Client: Which surface of the target does this nanobody cover?

Consultant: The target is a DUF370 domain-containing protein from Acidaminococcaceae. The binder covers a helix, neighbouring strands with hydrophobic side chains, and loops rich in charged residues. Every structure here, like every gain, loss or neutral effect, is computed rather than measured.

Client: The target sequence is: MYVHLGGGCLIRAAEIIGIFSVKDNKDFYKGLKNKDGKFYEAEDLSEGGVIDSIVLSQEKIYLSAVSASTLQKRINQKLIYHNGGNNG

The starting binder is: QLQLVESGGGLVQAGGSLRLSCTASGRVDLMGWFRQGPGKEREFVALIRWSDGSTYYADSVKGRFTISRDNAKNTLYLQMNSLKSEDTAVYYCAAFRFLPPSGRLSAYWGKGTRVTVSS

Computed backbone of the complex, before any changes:
Amino acid sequence: MYVHLGGGCLIRAAEIIGIFSVKDNKDFYKGLKNKDGKFYEAEDLSEGGVIDSIVLSQEKIYLSAVSASTLQKRINQKLIYHNGGNNG
Amino acid sequence: QLQLVESGGGLVQAGGSLRLSCTASGRVDLMGWFRQGPGKEREFVALIRWSDGSTYYADSVKGRFTISRDNAKNTLYLQMNSLKSEDTAVYYCAAFRFLPPSGRLSAYWGKGTRVTVSS
Repeated sequence: MYVHLGGGCLIRAAEIIGIFSVKDNKDFYKGLKNKDGKFYEAEDLSEGGVIDSIVLSQEKIYLSAVSASTLQKRINQKLIYHNGGNNG
Repeated sequence: QLQLVESGGGLVQAGGSLRLSCTASGRVDLMGWFRQGPGKEREFVALIRWSDGSTYYADSVKGRFTISRDNAKNTLYLQMNSLKSEDTAVYYCAAFRFLPPSGRLSAYWGKGTRVTVSS
């Protein structure tokens, strides 16, 4: 099962370790920034918009404009996102 | 390639204390603790920036938990005091490595250590 994170990014649900709302995790979000307020190596999927959630995977951190509650609902509802991939 | 080895989990009564440790096998830029309680989502606990020792805590643990590091041993600690039943979880050590070019960050995770707080 895949989850759409925004910014054209799909990730396997099984690779997601955690989804964190920025609103409720301000200190975590702050800790991902350097002293200049810029993010280190997280992949910014917001396309210049407001970052609403932090998605942790096994080897990457993503910053998404999709809310944590929306992403969690997609996972909990077992949404199937078809992009034509695995059956090819 | 980066390996994280946690220790220190166990069973403790409410109001008690426990100390977790996590040793990293190589260079890290940020390290921290995350936890996942029964039927709950994985949640942030604490972070420390390796370069300057800056610390960041979840509101639920401020004043009760202290994150610290020993640079010489490449080891992360979490001192947990005044434990509550709500602190029952598997605690995961996490490390983050800044990768060139600027703006990239890899995450590495330990296997977790179980903490059970009996009421």

Numbering runs sequentially along each chain, not by an antibody scheme. The first trial changes binder Leu47 to Asn, Pro101 to His and Leu105 to Trp. What happens?

Consultant: Leu47 rests on target Phe28, Pro101 has no steady partner, and Leu105 meets target Glu41 and Ile61, pairing backbones with Glu41. The variant ranks lower than the reference, meaning the best design so far, here the start. It has no reliable modelled pose, and no single replacement can be blamed.

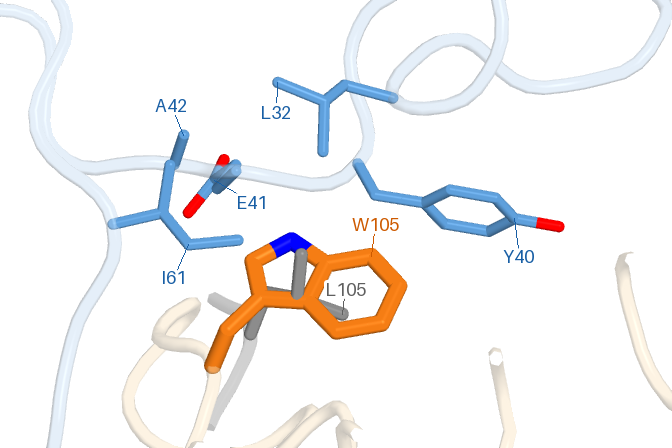
Leu105 to Trp near target Glu41 and Ile61, with the old side chain gray, the new one orange and target residues blue. The close-ups each come from a single predicted structure, whose polar contacts are dashed; some don't hold up in repeat predictions, and the text doesn't count them.

Client: What about binder Phe96 to Ile alone?

Consultant: Phe96 lies against target Ile61. Predicted affinity is lower. The variant cannot be placed confidently, but isoleucine may lack the ring's reach across this hydrophobic spot.

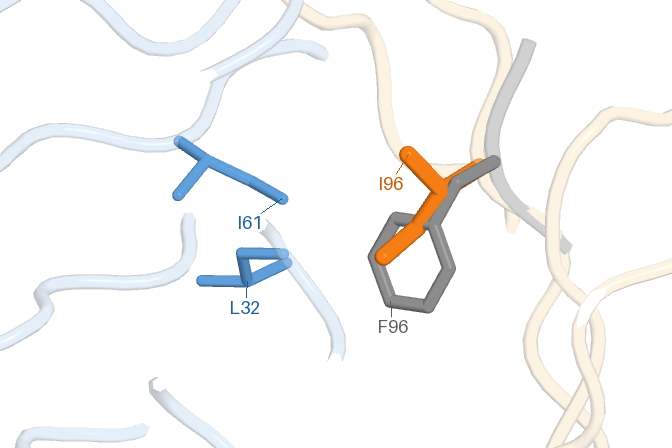
Phe96 to Ile, overlaid on the reference pose, near target Leu32 and Ile61.

Client: And binder Arg49 to Phe, Leu105 to Val and Ala107 to Thr?

Consultant: Arg49 hydrogen-bonds to the target's Lys33 backbone, Leu105 contacts its Glu41 and Ile61, and Ala107 grazes its Ser57 to Lys60 stretch. This combination ranks lower. Its pose is uncertain, though phenylalanine could not supply arginine's hydrogen bond.

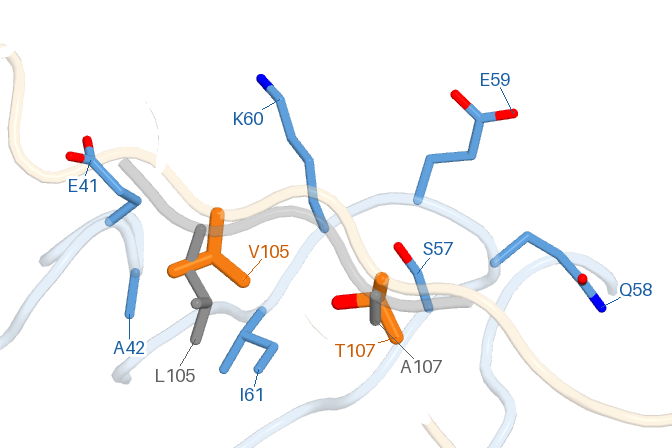
Leu105 to Val and Ala107 to Thr, overlaid on the reference pose, near target Glu41 and Glu59.

Client: How does binder Gly103 to Asn fare?

Consultant: The glycine's backbone hydrogen-bonds with target Glu41 and Ala42. With asparagine, predicted affinity is lower. No dependable pose emerges; perhaps a side chain crowds this close approach.

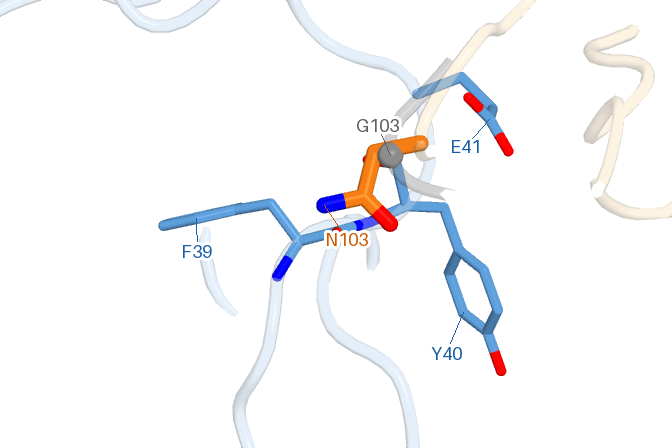
Gly103 to Asn, overlaid on the reference pose, beside target Tyr40 and Glu41.

Client: What comes of binder Phe98 to Ser?

Consultant: Phe98 presses against target Tyr40 and Glu41. The variant ranks far higher and becomes the reference. Ser98 has no steady target contact, but binder Leu30 and Leu105 now reach target Tyr40, and binder Arg104 reaches target Glu43. Removing the ring plausibly lets other residues settle closer, so a contact is not necessarily a benefit.

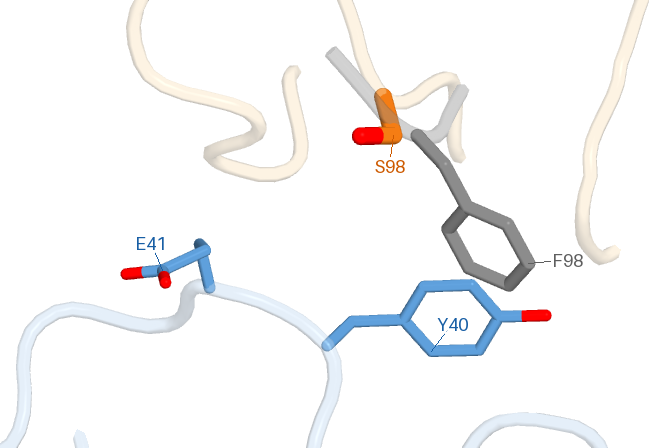
Phe98 to Ser beside target Tyr40 and Glu41.

Client: With Ser98 kept, what about binder Asp29 to Phe, Leu30 to Thr and Leu47 to Phe?

Consultant: Asp29 and Leu30 touch target Tyr40, while Leu47 covers target Phe28 and Gly31. Predicted affinity is far lower. Without a trustworthy pose, the contacts offer no explanation.

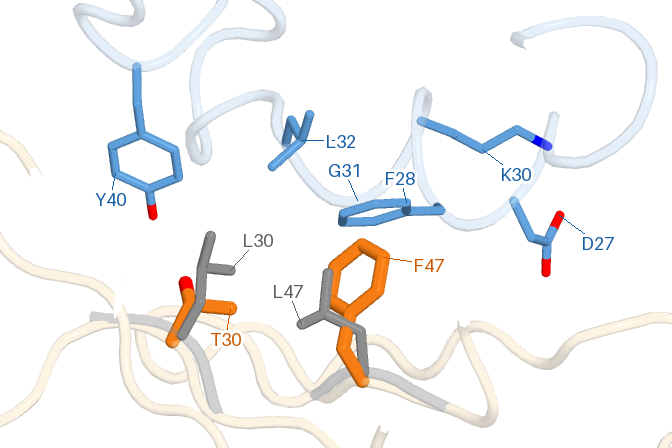
Leu47 to Phe and Leu30 to Thr, overlaid on the reference pose, near target Phe28 and Tyr40.

Client: And binder Leu47 to Phe by itself, at that contact with target Phe28 and Gly31?

Consultant: It too ranks far lower. Phe47 keeps Phe28 but loses Gly31. Farther away, binder Leu105 loses its backbone bond to target Glu41, and binder Ala107 its packing against target Glu59. The ring may be too bulky against the helix, shifting the whole binder.

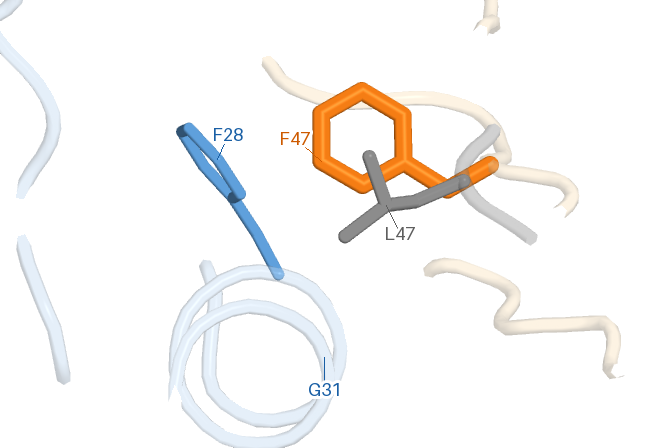
Leu47 to Phe against target Phe28 and Gly31.

Client: How about binder Arg49 to Tyr, Tyr56 to Gly and Leu105 to Tyr?

Consultant: On the target, these respectively contact the Lys33 backbone; Asp27, Lys30 and Gly31; and Tyr40, Glu41 and Ile61. Predicted affinity is much lower. The pose is unresolved, though stripping Tyr56's ring from the helix could contribute.

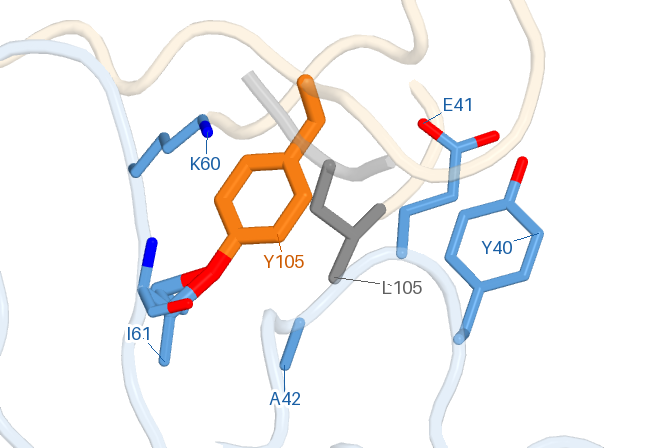
Leu105 to Tyr near target Tyr40, Glu41 and Ile61.

Client: What follows from binder Tyr56 to Asn, Gly103 to Tyr and Ser106 to Arg?

Consultant: Tyr56 spans target Asp27, Lys30 and Gly31, while Gly103 and Ser106 only brush target Glu41 and Glu59, respectively. The design ranks lower. Asn56 retains just Asp27, and the other replacements remain marginal contacts. Binder Asp59 also approaches target Asp27, so repulsion and reduced helix coverage may both matter.

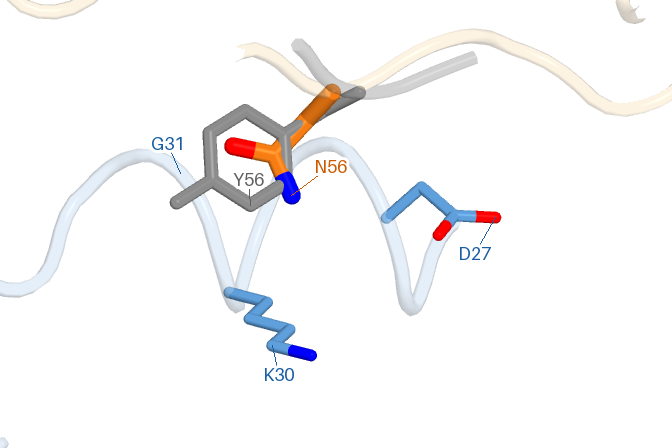
Tyr56 to Asn beside target Asp27, Lys30 and Gly31.

Client: What do binder Arg49 to Phe, Leu105 to Val and Ala107 to Thr do with Ser98 present?

Consultant: Arg49 and Leu105 still bond to the target's Lys33 and Glu41 backbones, and Ala107 now pairs backbones with target Glu59. Against this reference, the set ranks far lower. Again there is no credible pose to interpret.

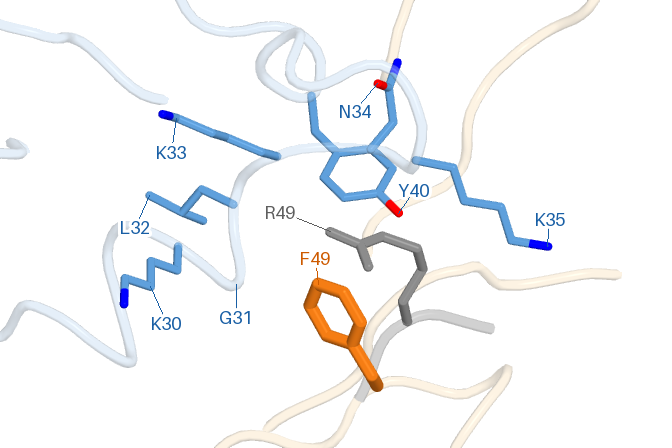
Arg49 to Phe near target Lys33 and Asn34.

Client: And binder Leu30 to Gly, Leu47 to Ile and Ala107 to Ile?

Consultant: Leu30 meets target Tyr40, Leu47 target Phe28 and Gly31, and Ala107 target Glu59. Predicted affinity comes out far lower. Placement is uncertain; lost packing or awkward branching near the backbone could be responsible.

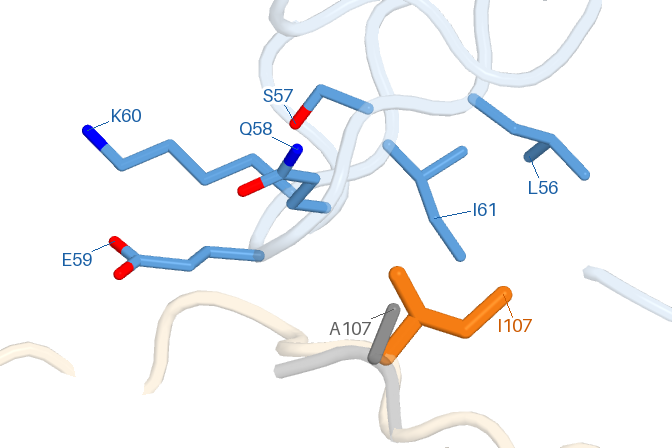
Ala107 to Ile near target Glu59 and Lys60.

Client: How about binder Asp29 to Met, Leu105 to Val and Ala107 to Asn?

Consultant: Asp29 touches target Tyr40, Leu105 target Tyr40, Glu41 and Ile61, and Ala107 target Glu59. Predicted affinity is far higher, making this the reference.

Asn107 keeps the backbone pairing with Glu59 and adds hydrogen bonds to the target's Ser57 and Lys60 backbones. Val105 nestles against target Glu41, Ala42 and Lys60 without the old backbone bond, while Met29 only skims Glu41. Binder Arg49 gains a hydrogen bond to target Asn34. An amide seems well suited to the loop's exposed backbone, but the replacements share the credit.

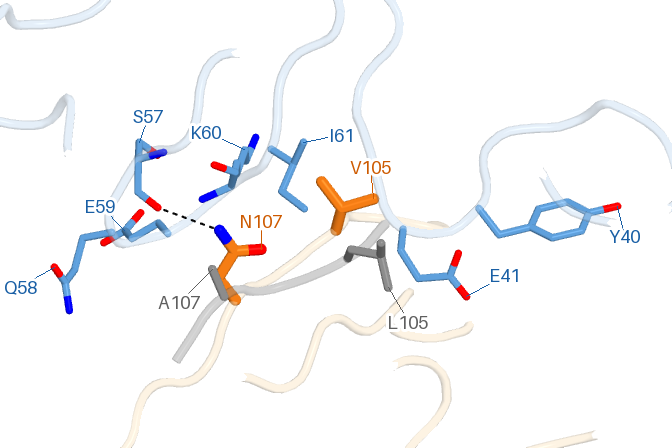
Ala107 to Asn and Leu105 to Val near target Glu41, Ser57, Glu59 and Lys60.

Client: Carrying those forward, what does binder Asn107 to Phe do?

Consultant: Asn107 bonds to the target backbone at Ser57, Glu59 and Lys60. The replacement ranks far lower. Phe107 leans on target Leu56, Gln58 and Glu59 without those bonds, and binder Arg49 loses its hydrogen bond to target Asn34 and salt bridge to target Glu41. Packing apparently cannot replace the polar anchoring.

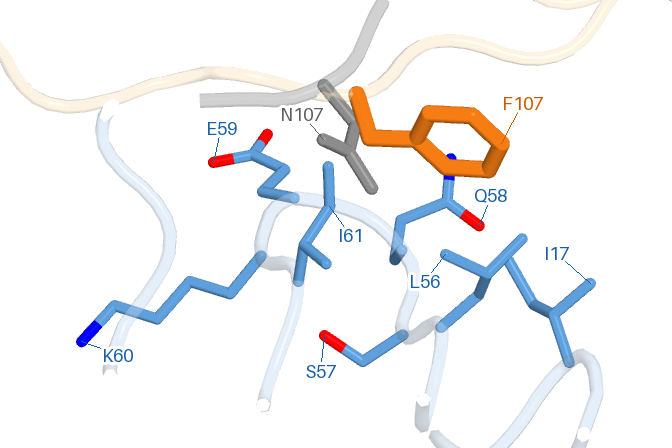
Asn107 to Phe near target Leu56, Gln58 and Glu59.

Client: And binder Ser106 to Tyr?

Consultant: Serine makes only glancing contact with target Glu59. Predicted affinity is much lower. Tyrosine adds no firmer contact, while binder Val105 loses target Ala42 and Lys60, and binder Tyr57 loses its backbone bond to target Asp27. Bulk here may disturb how the loop sits.

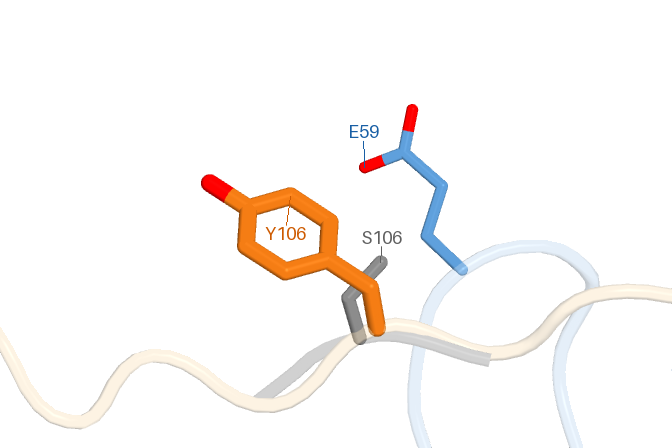
Ser106 to Tyr beside target Glu59.

Client: What about binder Asn107 to Ile, where the asparagine bonds to target Ser57, Glu59 and Lys60?

Consultant: That ranks far lower. Ile107 contacts target Leu56, Glu59, Lys60 and Ile61, but the hydrogen bonds vanish, as do the salt bridges from binder Arg49 and Asp52 to target Glu41 and Lys35. Since isoleucine is fairly close in size, the amide's chemistry probably matters.

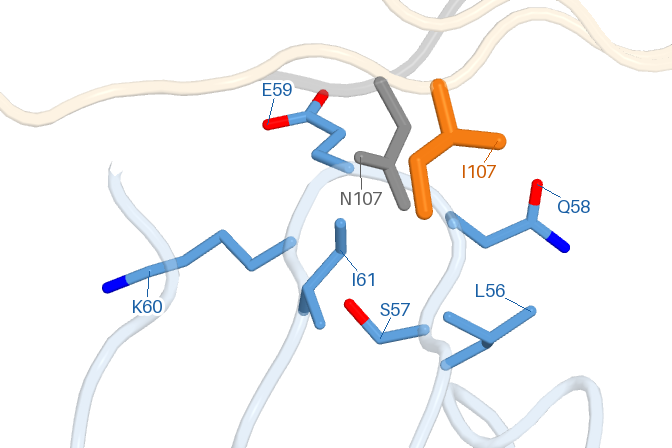
Asn107 to Ile near target Leu56, Glu59, Lys60 and Ile61.

Client: How do binder Arg49 to Tyr, Val105 to Met and Ser106 to Val fare?

Consultant: Arg49 engages target Gly31, Asn34 and Glu41; Val105 meets target Glu41, Ala42 and Lys60; Ser106 grazes target Glu59. Together the replacements leave predicted affinity far lower. No pose is dependable, though the missing positive charge is one candidate cause.

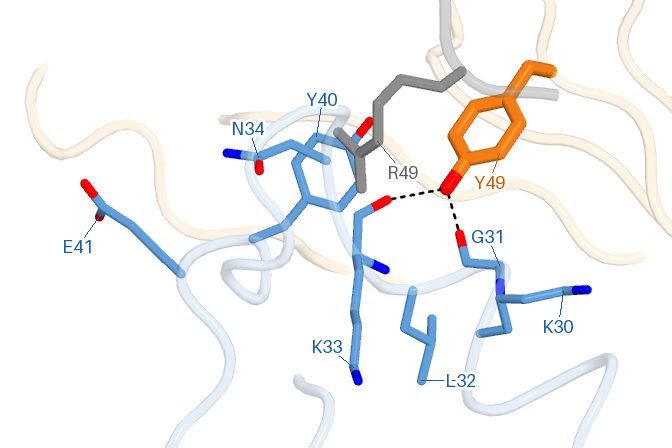
Arg49 to Tyr near target Gly31, Asn34 and Glu41.

Client: And binder Ser106 to Ile, at that light contact with target Glu59?

Consultant: The design ranks much lower. Ile106 still hardly reaches Glu59, while binder Val105 loses target Ala42 and binder Arg49 loses target Asn34. As with tyrosine, the cost looks indirect, perhaps through loop shape.

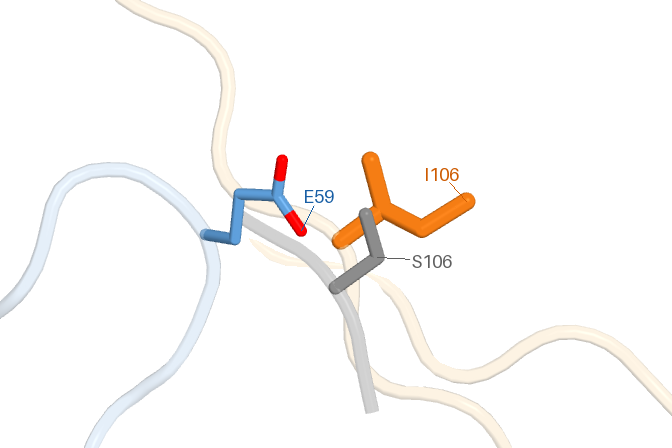
Ser106 to Ile beside target Glu59.

Client: What happens with binder Asn107 to Glu?

Consultant: The amide hydrogen-bonds to the target's Ser57 and Lys60 backbones. With glutamate, predicted affinity is far lower. Its placement is unclear, but a carboxylate cannot donate hydrogen bonds and might repel target Glu59.

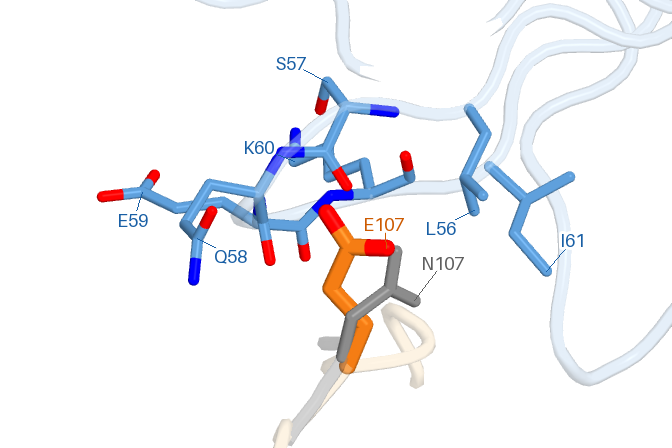
Asn107 to Glu, overlaid on the reference pose, near target Ser57, Glu59 and Lys60.

Client: What about binder Leu30 to Asp, Leu47 to Phe and Arg49 to Asp?

Consultant: Leu30 touches target Leu32 and Glu41, Leu47 covers target Phe28 and Gly31, and Arg49 engages target Gly31, Asn34 and Glu41. The variant ranks far lower. There is no reliable pose, but both aspartates could repel Glu41, and Phe47 is unfavorable alone in an earlier reference.

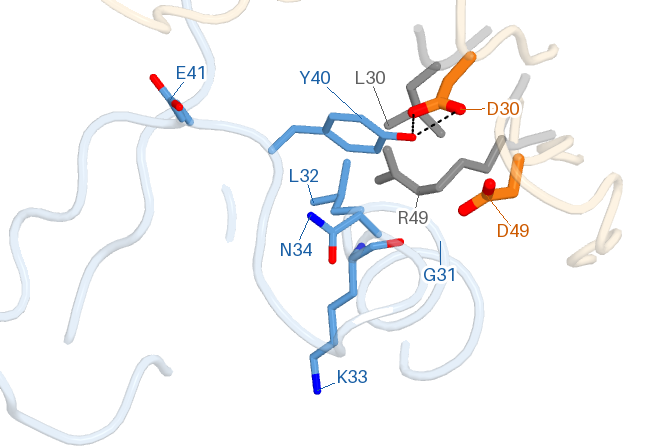
Leu30 to Asp and Arg49 to Asp near target Leu32, Asn34 and Glu41.

Client: Which design is best overall?

Consultant: The one carrying Asp29 to Met, Phe98 to Ser, Leu105 to Val and Ala107 to Asn. It ranks far higher than the start, with a confidently predicted interface.

Its sequence is: QLQLVESGGGLVQAGGSLRLSCTASGRVMLMGWFRQGPGKEREFVALIRWSDGSTYYADSVKGRFTISRDNAKNTLYLQMNSLKSEDTAVYYCAAFRSLPPSGRVSNYWGKGTRVTVSS

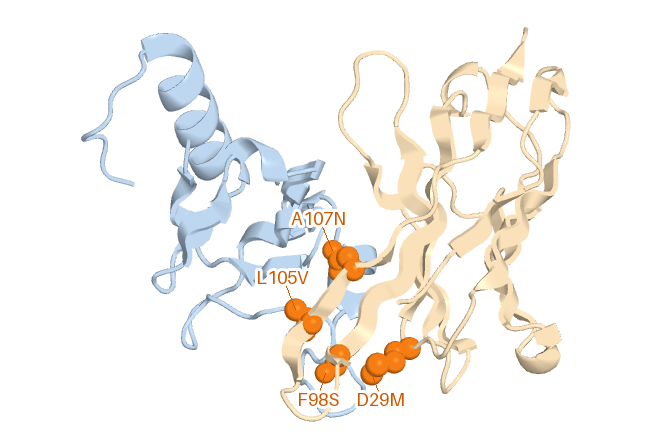
The whole final complex, with the target pale blue, the binder pale orange and side chains that differ from the start as orange spheres.

Client: So what does this target want from a binder?

Consultant: The predictions favor hydrophobic packing bordered by polar anchors. Binder Phe34, Phe44 and Leu47 gather around target Phe28, and binder Tyr56 lies along the same helix. Binder Phe96 and Trp109 cover target Ile61, Ile17 and Leu56, while binder Leu30 and Val105 rest against target Glu41.

For anchors, they favor asparagine at binder position 107, bonding to the target's backbone, and arginine at 49, reaching target Gly31, Asn34 and Glu41. Binder Asp52 and Lys62 supply opposite charges for target Lys35 and Asp27, although no trial varies them.

Small serines are favored at binder positions 98 and 106, despite little direct contact. The predictions argue against phenylalanine at 47 or 98, isoleucine at 96, bulk at 106, hydrophobic or acidic replacements for Asn107 and, more tentatively, negative charge facing target Glu41.